Scientist: A tryptophan sits on the loop at the very end of our target, the DNA mismatch endonuclease Vsr from Hymenobacteraceae. The binder is a nanobody, numbered sequentially along its chain.

Target: MQKPRKKKKKYRLPATPPLTAQERVSKNMRANKSKNTQPEVTLRKALWQAGLRGYRLHWKHAPGKPDICYPGRQLAIYVHGCFWHRCPHCQPALPKSNTTFWEEKFAKNQARDQRHRAQLKAANWQVLVIWECQLQQDLAGCLFAIKALHEGVPDSYSWAA

Starting binder: QVQLQQSGGGLVQAGGSLRLSCAASGRIRSIIAFGWFRQAPGKEREFVGGILVRSGSATYADSVRGRFTISRDDAKATVYLQMNSLKPEDTAVYYCATVVRGSPRYASEGGLIWGQGTQVTVSS

Backbone model:
């Protein structure tokens, strides 16, 4: 049975009490898991079950080491946490304290994300970004997009092909 | 940019038929696949069926296989969902969506462009 569609949900701040600026930076860096996040695990299991196997995880030969990629298809997939990467769709809440620190941190993350996507595009990779909220709301849509990109891009097709 | 305009839908008795349309405009040469999705009240959106533009290959969710058929009119850049033997559980808002090639904007948004949705209501 499918769960009800969730309403747009703001990202929750960490539950721990406020820390000094240095403690917050250190704590957030440790809490910012960069590999094998729950959304990544959910997606790659679904890809395997759908027969879209042969992916590499954080592959060192792809610029930016995308979360999931198909090297033979030059398809790179990022699974972005909405809070850390500033999802434009669910617009997670901003922290109410240390706003300058968080703004700078988010700006650095977004700049790095853009740089990696640009490097992949320059190397003729197709890049797909999947947000954690999109994956939670619509796994089937995410899989459909990946399947289409994986099965191949027509050269210069038209609707008459 | 690609835009999708949906039409069709409405109220029908159980056992009846409807045909939904999804007309694409704009950079239609960038489209590589069409999908049909639906969302019933209080439920998550689910895949109904899809078609690859290059091969014409269509796939369907088990719940609609044999009752729903995807077809296309290439001259009009339009795909159709023919829905036969409709059941009350087919009641939902139906969405068409496209996968487009090579656009950083669309890639960063999950790779799909969505139509506006159309209501299908199947009365018992």
């Amino acid at each position: 049975m499918q769960k009800p569609r969730k309403k747009k949900k703001k990202y929750r701040l960490p539950a721990t009490p406020p820390l000094t600026a240095q403690e917050r930076v250190s704590k957030n860096m440790r809490a910012n898991k960069s590999k094998n996040t729950q959304p990544e695990v959910t997606l790659r299991k679904a890809l395997w079950q759908a027969g879209l196997r042969g992916y590499r995880l954080h592959w060192k030969h792809a610029p930016g080491k995308p979360d999931i990629c198909y090297p033979g298809r030059q398809l790179a997939i990022y699974v972005h946490g909405c809070f850390w990467h500033r999802c434009p769709h669910c617009q997670p809440a901003l922290p109410k304290s240390n706003t300058t620190f968080w703004e700078e941190k988010f700006a650095k993350n977004q700049a790095r994300d853009q740089r990696h996507r640009a490097q992949l595009k320059a190397a003729n990779w197709q890049v797909l970004v999947i947000w954690e909220c999109q994956l939670q709301q619509d796994l089937a849509g995410c899989l459909f997009a990946i399947k289409a990109l994986h099965e191949g891009v027509p050269d210069s097709y038209s609707w008459a092909a | 940019q690609v835009q999708l305009q949906q039409s069709g839908g409405g109220l029908v008795q159980a056992g009846g038929s409807l045909r939904l349309s999804c007309a694409a405009s704009g950079r239609i040469r960038s489209i590589i696949a069409f999908g049909w999705f639906r969302q019933a009240p209080g439920k998550e959106r689910e895949f109904v069926g899809g078609i690859l533009v290059r091969s014409g290959s269509a796939t369907y969710a088990d719940s609609v296989r044999g009752r729903f058929t995807i077809s296309r009119d290439d001259a009009k850049a339009t795909v159709y969902l023919q829905m036969n033997s409709l059941k009350p559980e087919d009641t939902a808002v139906y969405y068409c969506a496209t996968v487009v090639r090579g656009s950083p904007r669309y890639a960063s948004e999950g790779g799909l462009i969505w139509g506006q949705g159309t209501q299908v209501t199947v009365s018992s």

Colleague: That is target W159, and the binder starts out against both it and the helix bearing target F144 and A148. Every structure and binding verdict here is computed, not measured.

Scientist: Before I order A33V, in CDR1, does it hurt binding?

Colleague: Yes, predicted binding suffers. Both side chains rest on target F144, but the binder shifts and its L52 leaves target E151. Branched valine may be too bulky here. The starting design remains the reference, our best so far.

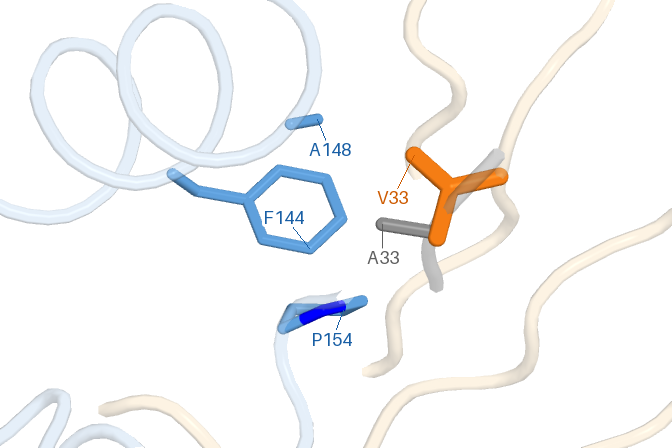
A33V beside target F144, A148 and P154, with the old side chain gray, the new one orange and target residues blue. Dashes in these pictures mark polar contacts in a single prediction; the text counts only contacts that most of the models share.

Scientist: Where does the G35L variant stand against the reference?

Colleague: Behind it, in the predictions. This CDR1 glycine only grazes target F144. Leucine reaches the ring, but binder V99 loses it, so the added bulk may just displace an existing contact.

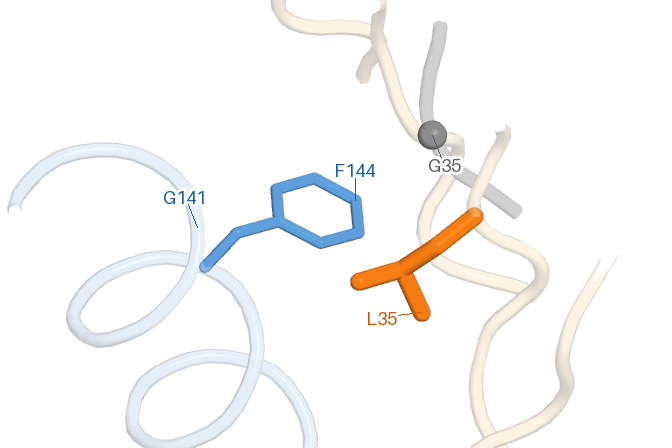
G35L near target G141 and F144.

Scientist: Good or bad for binding: G35V with V100M and G110W in CDR3?

Colleague: Neither, as modelled, so the reference stays. Binder V35 meets target F144, M100 finds no steady partner, and W110 trades glycine's backbone hydrogen bond to target V129 for packing on A145. The binder moves, and its V99 loses both F144 and A145.

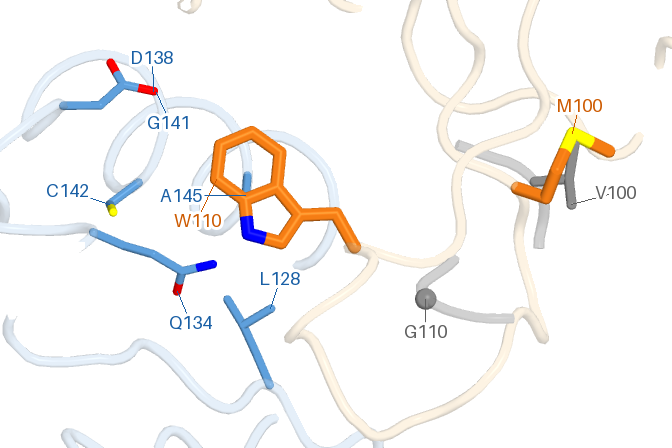
G110W and V100M near target L128, G141 and A145, with the old binder laid onto the new pose.

Scientist: After G50V, L52H and V53F in CDR2, does it bind more or less avidly?

Colleague: Apparently neither; predicted binding is unchanged, and none is kept. Binder V50 reaches target F144 while binder F47 loses it. H52 gives up target A148 but hydrogen-bonds to E151, and position 53 moves from target Y157 to W159. The exchanges seem to cancel.

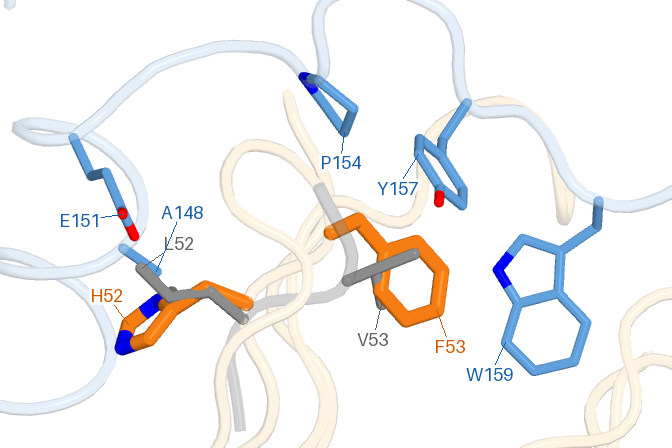
L52H and V53F near target E151, Y157 and W159.

Scientist: Would you expect I28L, F34L and G35Q to destabilise the complex?

Colleague: No, computed stability stays about the same, as does the reference. Both CDR1 leucines keep target W159 in a shifted pose, suggesting it accepts various hydrophobic partners. Binder Q35 gains target F144, and binder V99 again loses it.

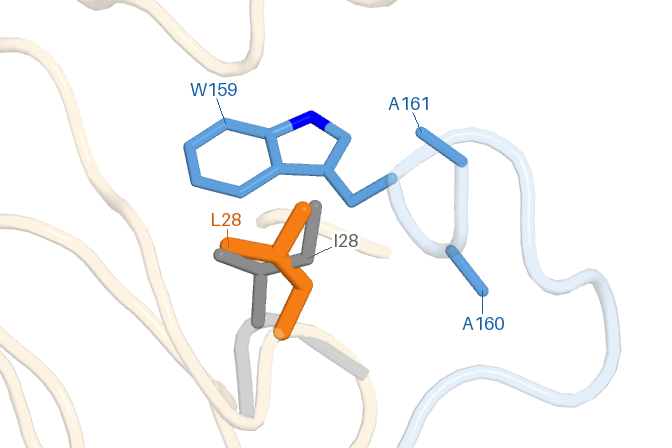
I28L near target W159, with the old binder laid onto the new pose.

Scientist: Up, down or flat: binding after S30P, F34Y and V99E?

Colleague: Predicted flat, so none is kept. Binder Y34 leaves target W159, and E99 abandons valine's hydrophobic patch of target F144, A145, A148 and L149. New contacts in the shifted pose, including binder P30 on target V153, may compensate.

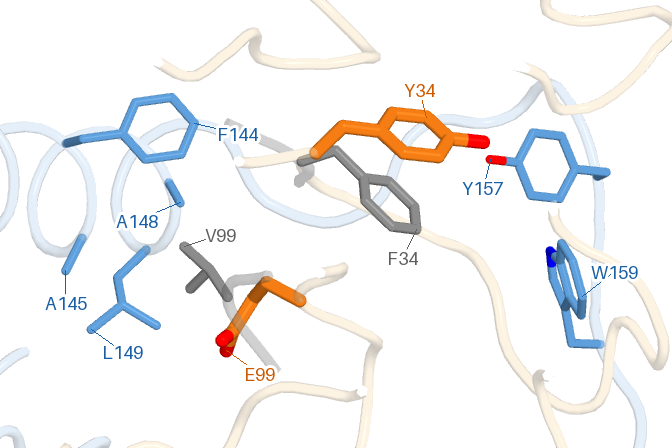
V99E and F34Y near target F144, L149 and W159.

Scientist: Before I32L goes on the order sheet, does it hurt binding?

Colleague: No, it is predicted to help, and becomes the reference. This CDR1 leucine keeps isoleucine's contacts with target A148 and L149 and adds G152 and V153. Branching farther from the backbone probably lets it span the helix end and the following loop.

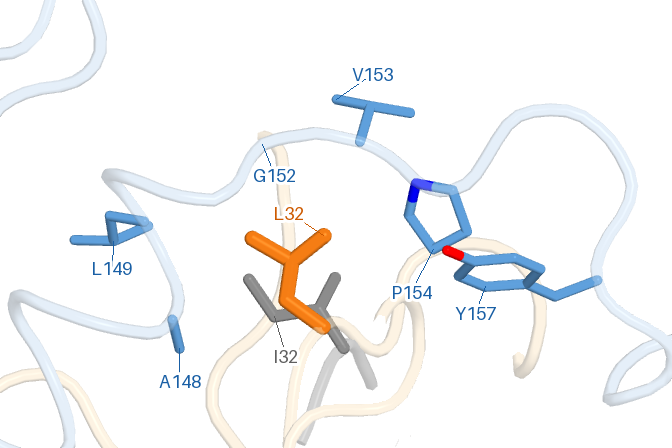
I32L among target A148, L149, G152 and V153.

Scientist: How does the variant with S30R, Y106R and G110A compare?

Colleague: It is predicted ahead, and all three carry forward. Binder A110 sets its methyl against target L149, R30 merely brushes target Y157, and R106 loses tyrosine's packing on target R117. Binder R29 also gains a backbone hydrogen bond to Y157. No single substitution can take the credit.

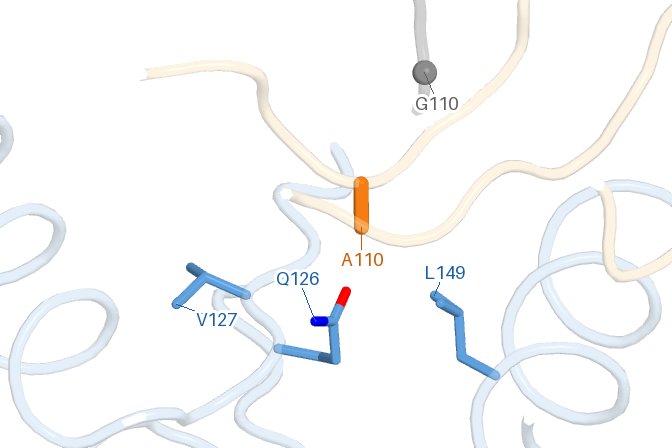
G110A near target Q126, V127 and L149, with the old binder laid onto the new pose.

Scientist: R54T, V99I and S108E: good or bad?

Colleague: Bad, by prediction, so they are dropped. Binder R54, in CDR2, has a salt bridge to target D155 and hydrogen bonds to the backbone of E151 and V153. Short, neutral threonine keeps only packing on V153 and P154, a plausible cost. Binder I99 adds target L149, while E108 holds nothing.

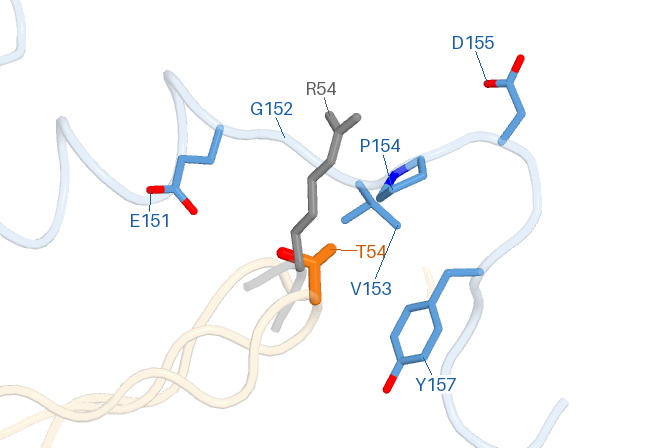
R54T along target E151, V153, P154 and D155.

Scientist: Does it bind more or less avidly with G35L, L52D and E109L?

Colleague: Much less avidly, the predictions say. Binder L52 lies across target F144, K147, A148 and E151; aspartate forfeits that and brings a like charge near E151. Binder L109 replaces salt bridges to target R117 and K121 with packing. L35, already unfavorable alone, touches target G141 and F144. All three could contribute, and none stays.

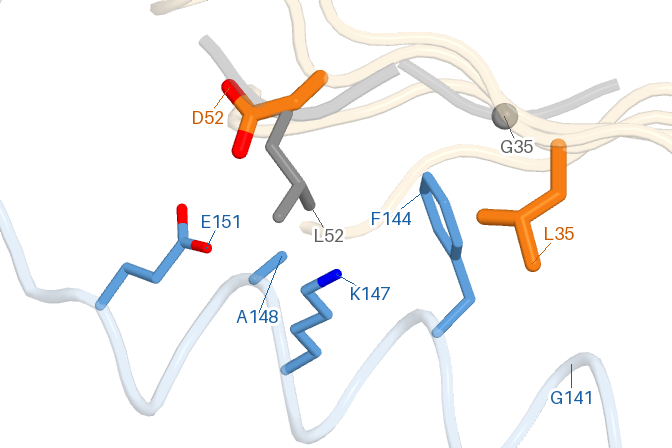
L52D and G35L near target F144, K147 and E151.

Scientist: Should I28Q, G35V and S57W destabilise the complex?

Colleague: No, modelled stability is about level, and the reference stands. Binder Q28 lets go of target W159, V35 meets target F144, and W57 gives CDR2 new packing on F144 and K147. The pose is different, so these trades are hard to weigh.

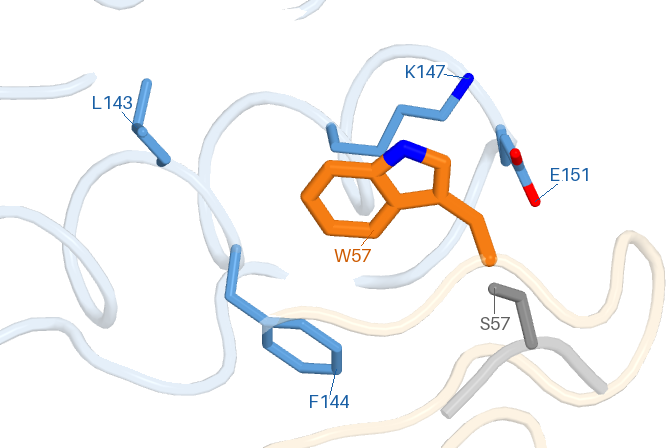
S57W near target F144 and K147.

Scientist: Up, down or flat after R29F, L32Y and G102Y?

Colleague: Predicted sharply down, so we keep the reference. Binder F29 loses arginine's packing and backbone hydrogen bond with target Y157, and Y102 loses glycine's backbone bond to target Q126. Binder Y32 retains leucine's contacts and bonds to Q126 itself, so the damage may lie with the other two.

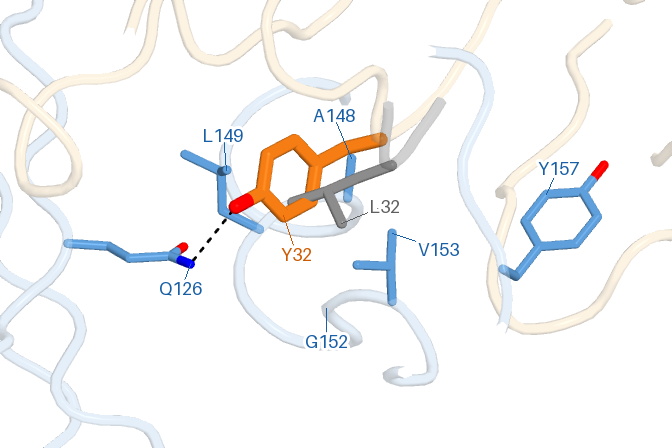
L32Y near target Q126, A148, L149 and V153.

Scientist: Before I order I31L, L52R and S108G, do they hurt binding?

Colleague: No, predicted binding improves, making this the reference. Binder R52 gives up target F144 and K147 but keeps A148 and forms a salt bridge with E151, a natural charge match. Binder L31 settles on target W159, R29 moves its backbone bond there, and G108, like serine, hardly reaches target K121. The gain belongs to the set.

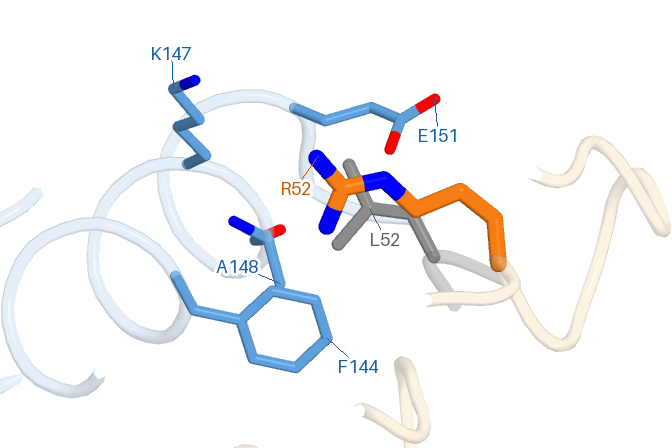
L52R near target A148 and E151.

Scientist: Where do S103W, E109G and L112E leave us against the reference?

Colleague: Far behind, as computed, so all are discarded. Binder W103 gains target V127, but G109 loses the salt bridge to target R117, and E112 scarcely meets target G141 and A145, where leucine sits snugly. That nonpolar patch probably suits a carboxylate poorly, and the pose shifts.

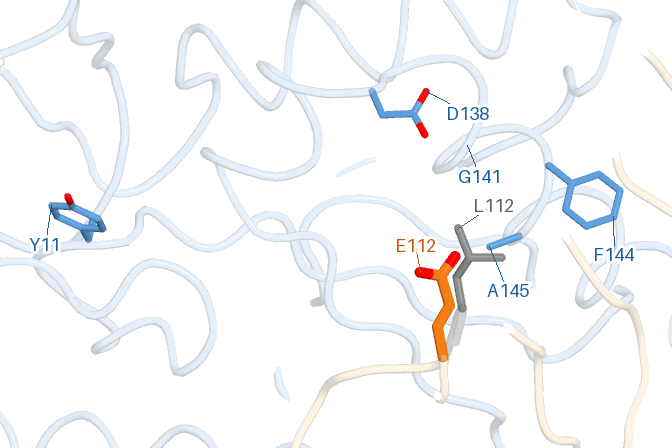
L112E near target D138, G141 and A145.

Scientist: Good or bad: A33Y, R101E and I113Y?

Colleague: Very bad in the predictions, and none is kept. Binder E101 loses arginine's packing on target V153 and its hydrogen bond to the P154 backbone; glutamate cannot donate such a bond. Binder Y33 adds target A148 and E151, perhaps crowding out binder L32 and R52, which both lose A148 as the pose shifts. Position 113 stays out of contact.

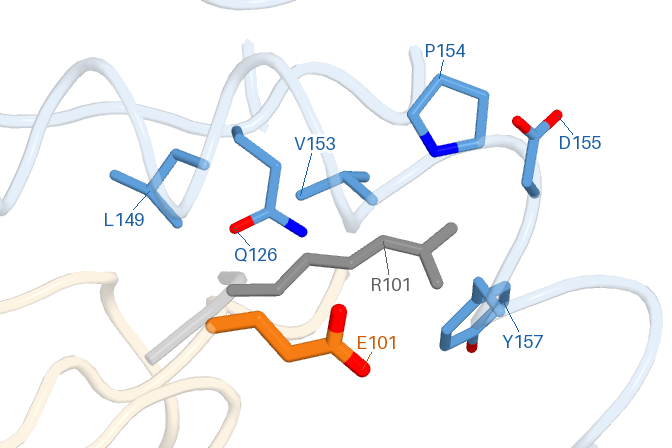
R101E near target V153, P154 and D155.

Scientist: More or less avid after V99T, G102L and A107R?

Colleague: Far less, it seems from the predictions, so the reference holds. Binder T99 loses target F144 and A145, and L102 loses the backbone bond to target Q126. R107 reaches target N124 and Q126, but the binder shifts and its R29 unpairs from target W159. Since V99E is tolerated in another variant, polarity at 99 may not explain this.

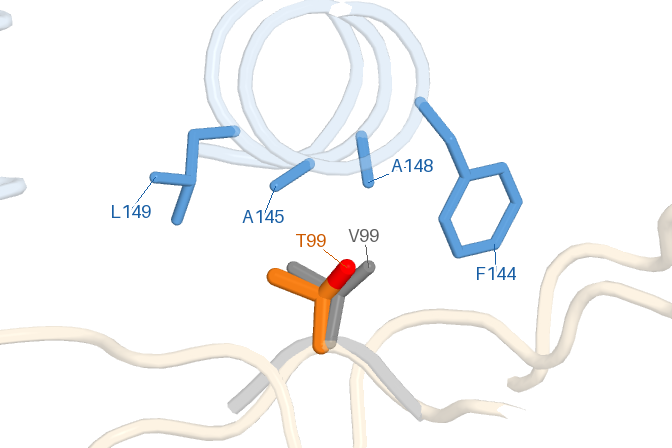
V99T near target F144, A145, A148 and L149.

Scientist: Would you expect L112G to destabilise the complex?

Colleague: Yes, the modelled complex is greatly destabilised. Glycine gives up leucine's packing on target G141 and A145, the pose shifts, and even distant binder R29 and L31 lose target W159. This CDR3 leucine probably helps seat the whole binder.

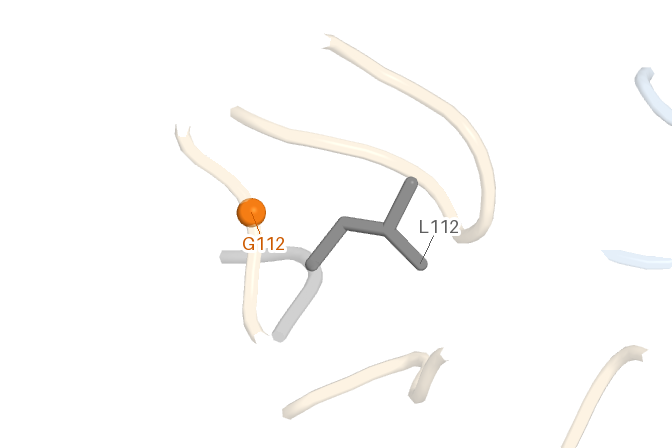
L112G, with the old binder laid onto the new pose and no target residue close enough to draw.

Scientist: Which design comes out best overall?

Colleague: The one carrying S30R, I31L, I32L, L52R, Y106R, S108G and G110A. Its predicted binding is far better than the start's, with a confidently modelled interface.

Final binder: QVQLQQSGGGLVQAGGSLRLSCAASGRIRRLLAFGWFRQAPGKEREFVGGIRVRSGSATYADSVRGRFTISRDDAKATVYLQMNSLKPEDTAVYYCATVVRGSPRRAGEAGLIWGQGTQVTVSS

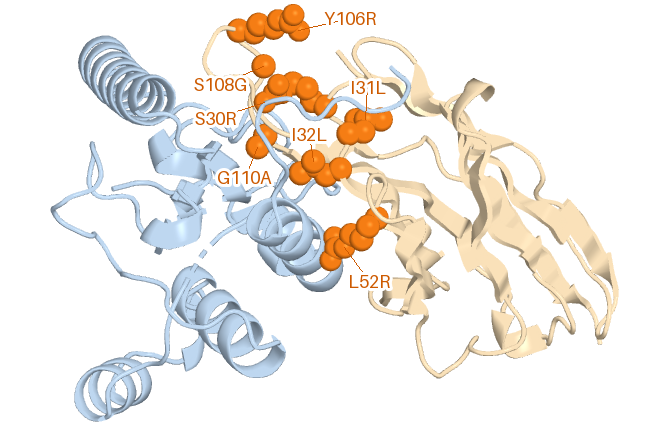
The whole final complex, target pale blue and binder pale orange, with side chains that differ from the start as orange spheres.

Scientist: So what does this target want from a binder?

Colleague: The predictions favor hydrophobic cover along the target helix from G141 to L149, supplied by binder F37, F47, V99, A110 and especially L32 and L112, the two leucines supported by single substitutions. Target W159 takes hydrophobic neighbors such as binder L31 and F34, plus backbone pairing with R29.

At the edges, they favor binder R52 against target E151, R54 and R101 along the target loop around P154, E109 opposite target R117, and glycine at binder 102, though that evidence comes from grouped substitutions. Keep binder 33 and 35 small beside target F144, avoid stripping the side chain from 112, and be wary of acidic residues at 52, 101 and 112.